Single replacements in a minibinder against bacterial thioredoxin

A tryptophan just ahead of the redox-active cysteine pair is the most distinctive residue of the site examined on bacterial thioredoxin. Around it lie loops bearing both nonpolar and acidic side chains.

Target sequence: MLEHFSDSGFAGQLQANSVVLADFSATWCGPCRALTPVIEQIAADYAGKVLVGKIDVDDCPELAEKYAIMSVPTVMIFKDGQLVQKIVGVSPREAYTSVLDSLV

Starting binder, 87 residues: GLSRETLEEIIERFVEALKRGEDVEEYLVRQGLPPRVVERLLEFAEIFREYRSRKRKPALRVKIIDGRLIIYFRVSKNIVVWFRLSQ

A model of the two together, with the target as the first chain:
């Protein structure tokens, strides 16, 4: 199941989960909608190993500002609370999964 | 603080100036916006100007979501560049 992160809860989720994938997105963003099925499949495939979720930049202005998100979609992958990879724009599934496989 | 209506007018003029290829820095500085907001708008303008120079004129769009102005444009089928004006 795909997590929906919030401004208030994200830091705790980074602490509680060794690997987190966060997809910064927006409802008005066509490319973001195209990426959603890929992110959903990754969430299913990495259940129990990676916490996968979306950050809606309109619902989460503090996170969008904190990470200086200037374009969507932007995927950020964290290991032990530290940003280890930023992937801007829609990419093939392998771009995400190759990073995740190196961290789990 | 600036009122929402004033912010909307500032952003509308900013967007029109960008579409015409005009320099926006002096205009933005004069509007009394927080320096961080001016910096973010100028970053947005630089990205737009870069894409405009490729002989493609991406459509700037403006939306209001939860009382906040969002400006954005699609740079490719894979990426949207955006800015939210917050106070």
């Amino acid at each position: 199941m795909l997590e929906h992160f919030s401004d208030s809860g994200f830091a705790g989720q980074l602490q509680a989960n060794s690997v987190v994938l966060a997809d910064f997105s927006a409802t008005w963003c066509g490319p973001c909608r195209a990426l959603t099925p890929v992110i959903e499949q990754i969430a299913a495939d990495y259940a129990g190993k990676v916490l996968v979720g979306k950050i809606d930049v309109d619902d989460c202005p503090e996170l969008a500002e904190k990470y200086a998100i200037m374009s969507v979609p932007t995927v950020m992958i964290f290991k032990d609370g530290q940003l280890v990879q930023k992937i801007v724009g829609v990419s093939p599934r392998e771009a995400y999964t190759s990073v995740l496989d190196s961290l789990v | 603080g600036l009122s929402r209506e004033t912010l909307e007018e500032i952003i509308e003029r900013f967007v029109e100036a960008l579409k015409r290829g005009e320099d926006v820095e002096e205009y933005l500085v004069r509007q009394g916006l927080p320096p961080r907001v001016v910096e973010r708008l100028l970053e947005f303008a630089e990205i737009f100007r870069e894409y405009r120079s490729r002989k493609r004129k991406p459509a700037l769009r403006v939306k209001i979501i939860d009382g906040r102005l969002i400006i954005y444009f699609r740079v490719s089928k894979n990426i949207v560049v955006w800015f939210r004006l917050s106070q």

In the starting design, three binder strands surrounded this tryptophan, the target's Trp28. The third strand also formed backbone hydrogen bonds with the target's Met70 and Val72, and the binder's third helix reached the target's Glu65. Every structure and binding outcome reported here was predicted by computation, and none was measured. Each mutant carried one replacement and was compared with the current lead, initially the starting design.

Mutant 1. R36H, in the binder's third helix, left predicted binding about level with the current lead. Arg36 had formed a salt bridge with the target's Glu65, whereas the shorter, largely neutral histidine made no lasting contact. The bridge appeared to contribute little, and the replacement was not kept.

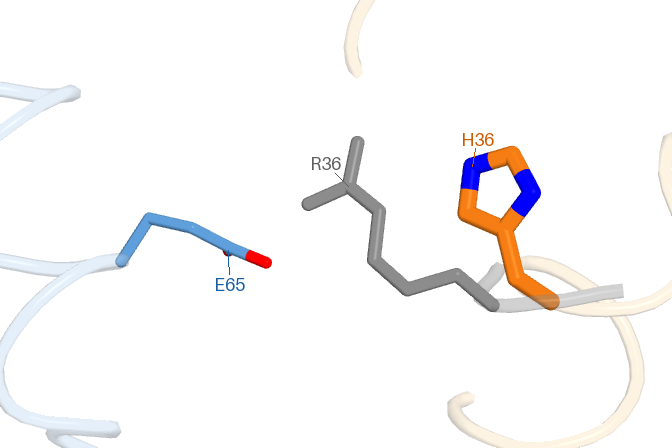
R36H near the target's Glu65, with the old side chain in gray, the new one in orange and target residues in blue. These views use one predicted model apiece and draw its polar contacts as dashes; only those that persist from model to model count as bonds in the text.

Mutant 2. R74I, in the second strand, was a poorer predicted binder. Arg74 had rested against the target's Pro31, and with isoleucine the binder could not be placed with confidence. The long, flexible arginine may have covered the proline ring in a way that a short, branched side chain could not.

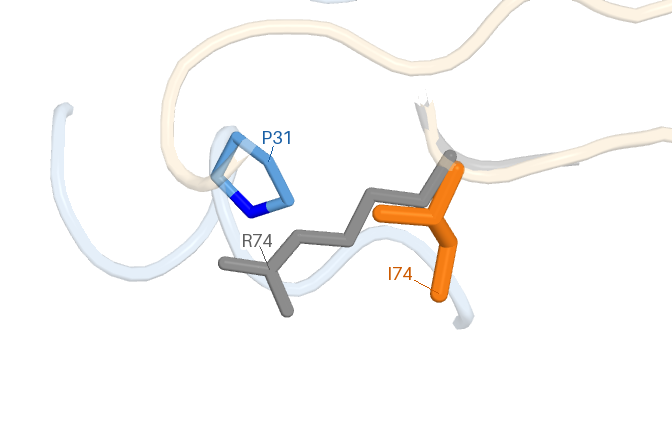
R74I beside the target's Pro31.

Mutant 3. With R36N in the third helix, the prediction was essentially unchanged. Like histidine, asparagine gave up the salt bridge to the target's Glu65 and found no steady partner. Both results suggested that this charge was dispensable in the starting design, which remained the current lead.

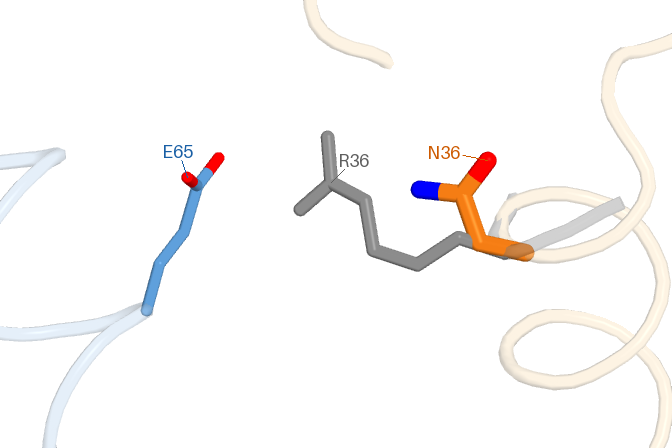
R36N near the target's Glu65.

Mutant 4. W82S, in the third strand, came out far behind in the prediction. Trp82 had lain among the target's Trp28, Val57, Ala64, Ile69, Met70, Ser71 and Val72, with hydrogen bonds to the backbone of Ile69 and Met70. The serine mutant had no reliable docked arrangement. A small polar side chain was probably ill suited to this largely nonpolar pocket.

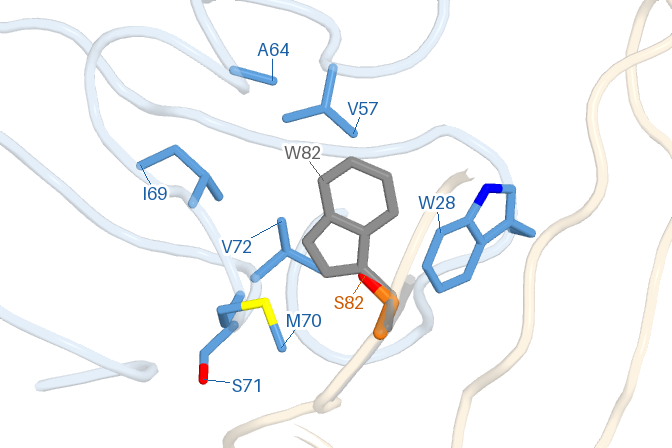
W82S among the target's Trp28, Val57, Ala64 and Ile69 to Val72.

Mutant 5. E43F, in the third helix, gave a better predicted binder. Glu43 had only grazed the target's Met70, but phenylalanine settled against it. An aromatic ring is a good partner for methionine's nonpolar, sulfur-containing side chain, which plausibly explained the gain. This mutant became the current lead.

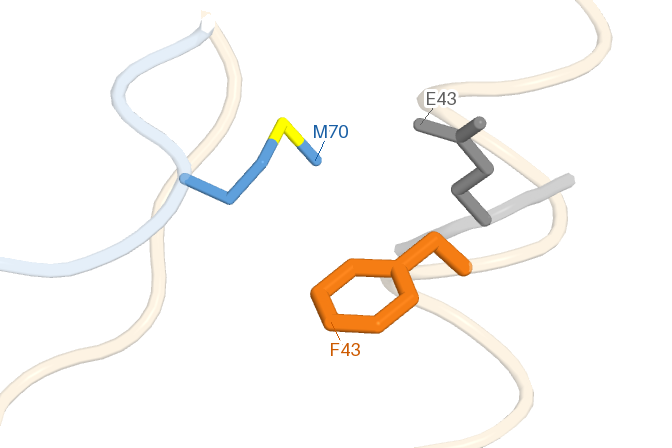
E43F next to the target's Met70.

Mutant 6. W82F, in the third strand, came out ahead in the prediction. Phenylalanine kept most of the tryptophan's contacts and the backbone bond to the target's Met70, losing only the contact with Ala64 and the hydrogen bond to Ile69. Elsewhere, the binder's Phe83 met the target's Met70, and the binder's Asp66 drew near the like-charged target Asp59. The binder's Val80 lost its packing against the target's Val72, and the binder's Arg84 let go of the target's Val57 and Pro61. The smaller ring may have fitted more easily, although these mixed changes gave no clear explanation. Phe82 was carried forward alongside Phe43.

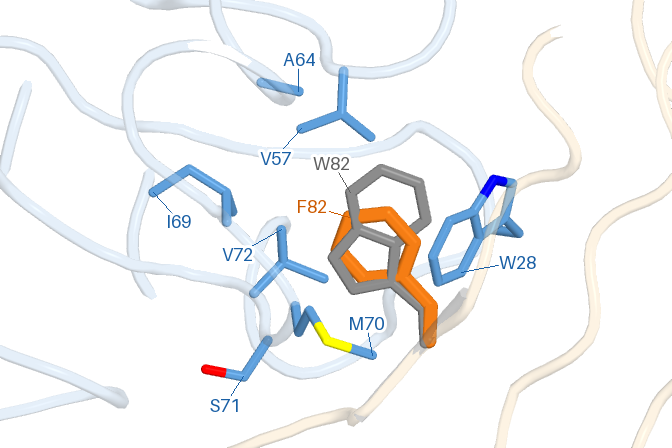
W82F among the target's Trp28, Val57, Ala64 and Ile69 to Val72.

Mutant 7. V80W, also in the third strand, was a much poorer predicted binder. Tryptophan retained valine's contacts with the target's Trp28 and Pro31 and its backbone bond to Val72, but no longer touched Cys29. The binder's Arg74 also left the target's Pro31, and the binder's Phe83 left the target's Met70. The bulky ring was probably too large for the space beside the active site.

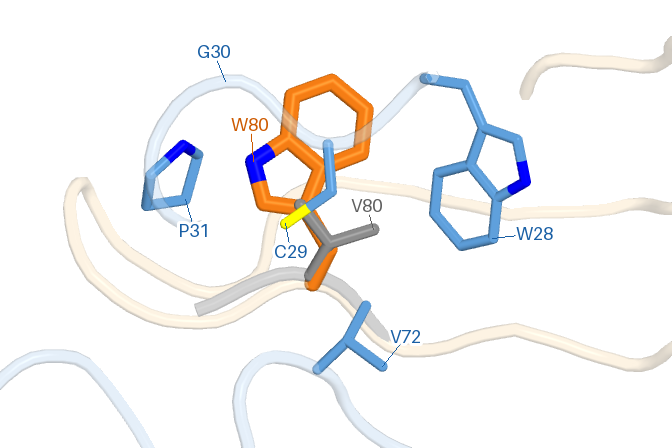
V80W against the target's Trp28 to Pro31 and Val72.

Mutant 8. The prediction put Y72I, in the second strand, far behind the current lead. Isoleucine touched the target's Trp28 as tyrosine had, but the binder's neighboring Ile70 lost its hold on that ring. Renewed contacts from the binder's Arg84 to the target's Val57 and Pro61 did not compensate. Tyrosine's flat ring likely complemented the tryptophan better than a branched side chain did.

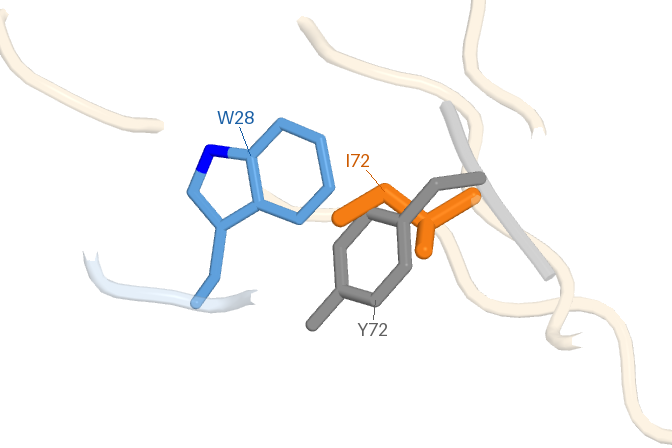
Y72I beside the target's Trp28.

Mutant 9. R40I, in the third helix, yielded a poorer predicted binder. Arg40 had both formed a salt bridge with the target's Glu65 and lain against its Met70, and isoleucine sustained neither interaction. The binder's Arg36 and Phe43 lost those same respective partners, suggesting that Arg40 helped seat the helix. The loss came even though the binder's Lys63 reached the target's Trp28, the binder's Arg84 bonded to the target's Val57 backbone, and the binder's Asp66 moved away from the target's Asp59.

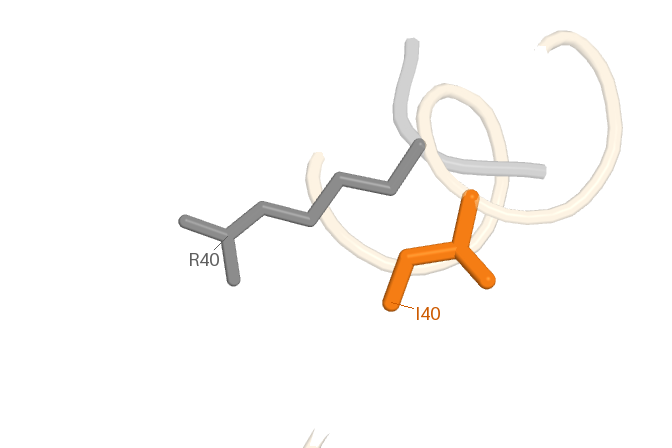
R40I with the old binder superposed on the new pose, where no target residue is close enough to be drawn.

Mutant 10. D66K, in the loop between the first two strands, was a better predicted binder. Asp66 had placed a negative charge close to the target's Asp59. Lysine formed a salt bridge with that residue and also lay against the target's Asp58, so the gain probably came from turning repulsion into attraction. The current lead now carried Phe43, Lys66 and Phe82.

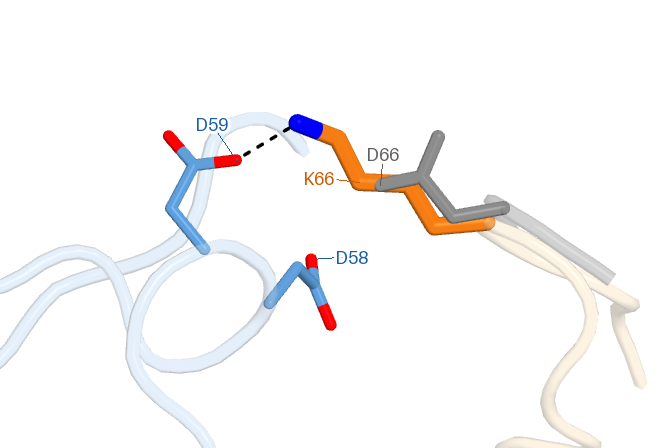
D66K facing the target's Asp58 and Asp59.

Mutant 11. Y72R, in the second strand, fell behind in the prediction. Arginine maintained contact with the target's Trp28, but the binder's Val80 slipped away from the target's Cys29. Taken with the isoleucine result, this suggested that merely touching the tryptophan was insufficient, and that tyrosine's shape helped position the surrounding contacts.

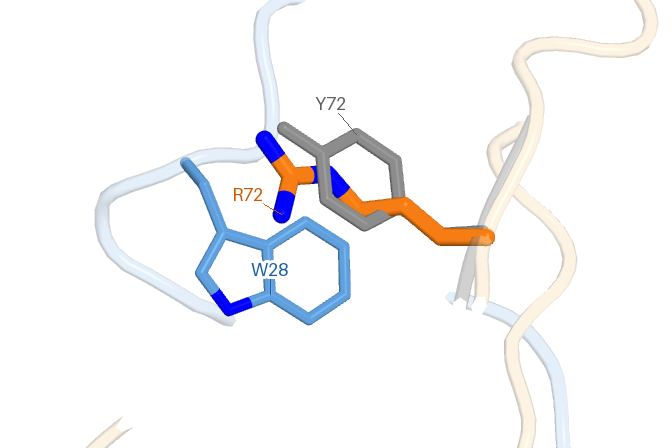
Y72R beside the target's Trp28.

Mutant 12. V80W, now made in the third strand of the Lys66-containing lead, was again a poorer predicted binder, though by a smaller margin. Tryptophan once more kept the target's Trp28, Pro31 and Val72 as partners but lost Cys29, and the binder's Arg74 parted from the target's Pro31. The repeated pattern supported crowding as the cause.

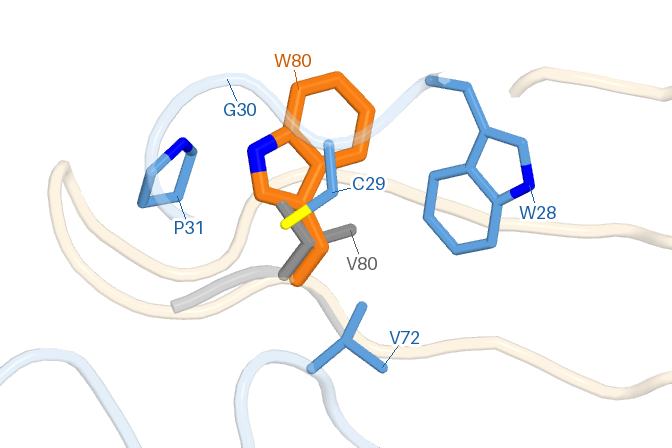
V80W against the target's Trp28 to Pro31 and Val72.

Mutant 13. V81K, in the third strand, came out far behind the current lead in the prediction. Val81 had only brushed the target's Met70 and Ser71, and lysine added a hydrogen bond to Ser71. However, the binder's Arg40 lost the target's Glu65 and Met70, and the binder's Val80 lost the target's Cys29. Valine favors strand structure and may have supported these neighbors better than a long, charged side chain could.

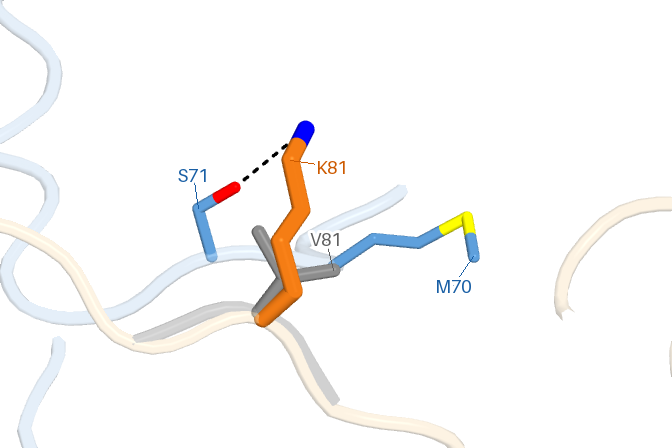
V81K near the target's Met70 and Ser71.

Mutant 14. I70L, in the second strand, was neither a better nor a poorer predicted binder. Leucine leaned on the target's Trp28 just as isoleucine had. Either nonpolar isomer appeared adequate, and Ile70 was retained.

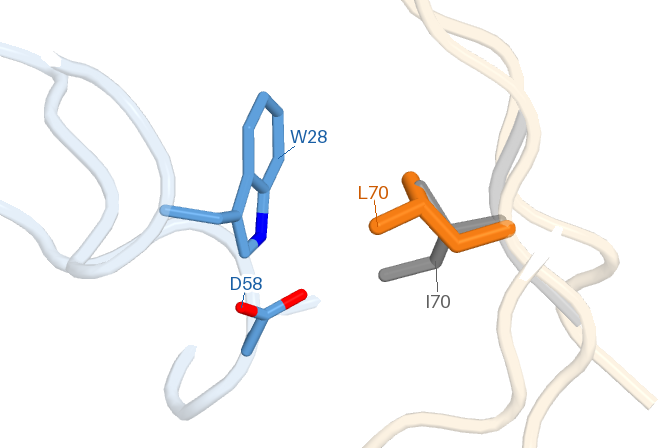
I70L near the target's Trp28 and Asp58.

Mutant 15. N78L, in the loop before the third strand, proved a far poorer predicted binder. Leucine preserved both the backbone hydrogen bond and the packing with the target's Val90, and the only loss was between the binder's Lys66 and the target's Asp58. The contacts did not account for so large an effect. Asparagine readily adopts turn conformations that leucine disfavors, so loop geometry was one possible cause.

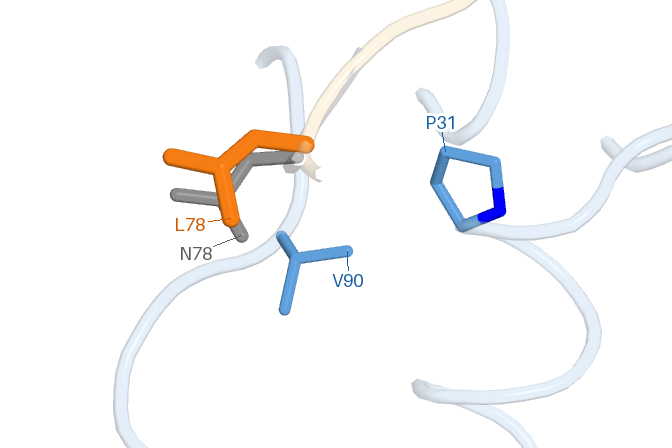
N78L near the target's Pro31 and Val90.

Mutant 16. F82A, in the third strand, came out about even with the current lead in the prediction. Alanine kept the contact with the target's Trp28 and the backbone bond to Met70, but gave up the ring's packing against Val57 and Ile69 through Val72. New contacts from the binder's Arg68 and Arg84, to the target's Pro61 and Val57 respectively, may have compensated. A large side chain was thus not required here. Serine's earlier setback might have reflected its polarity or the weaker starting design in which it was tested. Phe82 was retained.

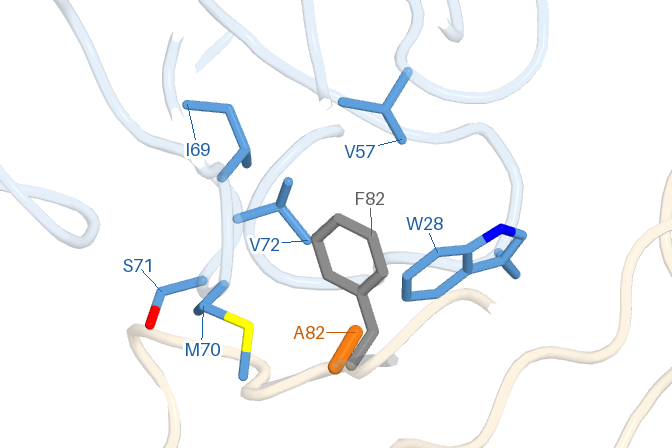
F82A among the target's Trp28, Val57 and Ile69 to Val72.

Mutant 17. F44I, in the third helix, was a much poorer predicted binder. Phe44 had made only marginal contact with the target's Met70, and isoleucine made no steady contact. The binder's Arg40 also lost the target's Glu65 and Met70, while the binder's Lys66 added packing against the target's Asp59. The phenylalanine may have acted indirectly, by holding the helix in position.

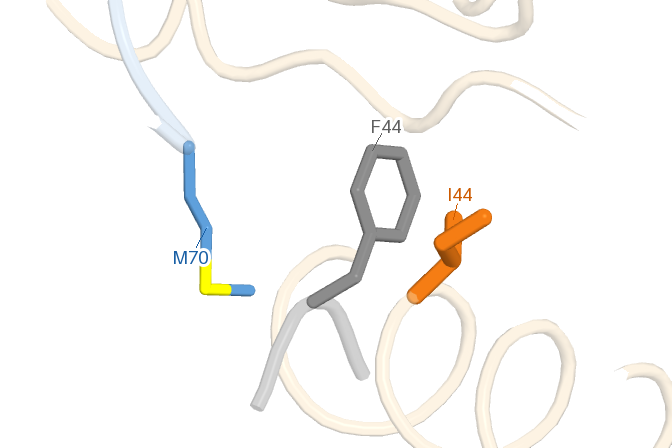
F44I near the target's Met70.

The best design overall was mutant 10, which combined E43F, W82F and D66K. It was a far better predicted binder than the starting design, and its interface was modelled with confidence.

Final binder: GLSRETLEEIIERFVEALKRGEDVEEYLVRQGLPPRVVERLLFFAEIFREYRSRKRKPALRVKIIKGRLIIYFRVSKNIVVFFRLSQ

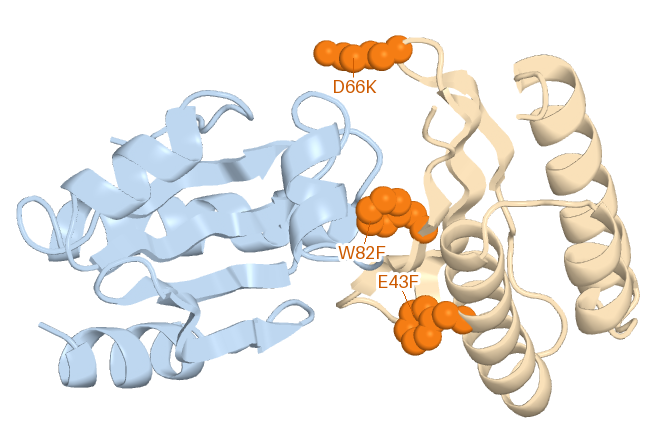
The final complex, with the target in pale blue, the binder in pale orange and side chains that differ from the start as orange spheres.

The predictions favored a binder that paired its third strand with the backbone of the target's Met70 and Val72 and enclosed the target's Trp28 in nonpolar side chains. On the binder, this meant tyrosine at 72, isoleucine or leucine at 70, compact valine at 80 and a nonpolar residue at 82, where phenylalanine surpassed tryptophan and alanine later matched phenylalanine. Around that center, they favored Phe43 against the target's Met70, Arg40 spanning the target's Met70 and Glu65, Arg74 over the target's Pro31, and Lys66 facing the target's Asp58 and Asp59. The binder's Arg36 appeared dispensable when tested.

The changes to avoid, according to the predictions, were tryptophan at binder position 80, serine at 82, an acidic residue at 66 and loss of the aromatic ring at 72. The binder's Phe44, Val81 and Asn78 were also best left in place, probably for structural reasons that their direct contacts with the target did not reveal.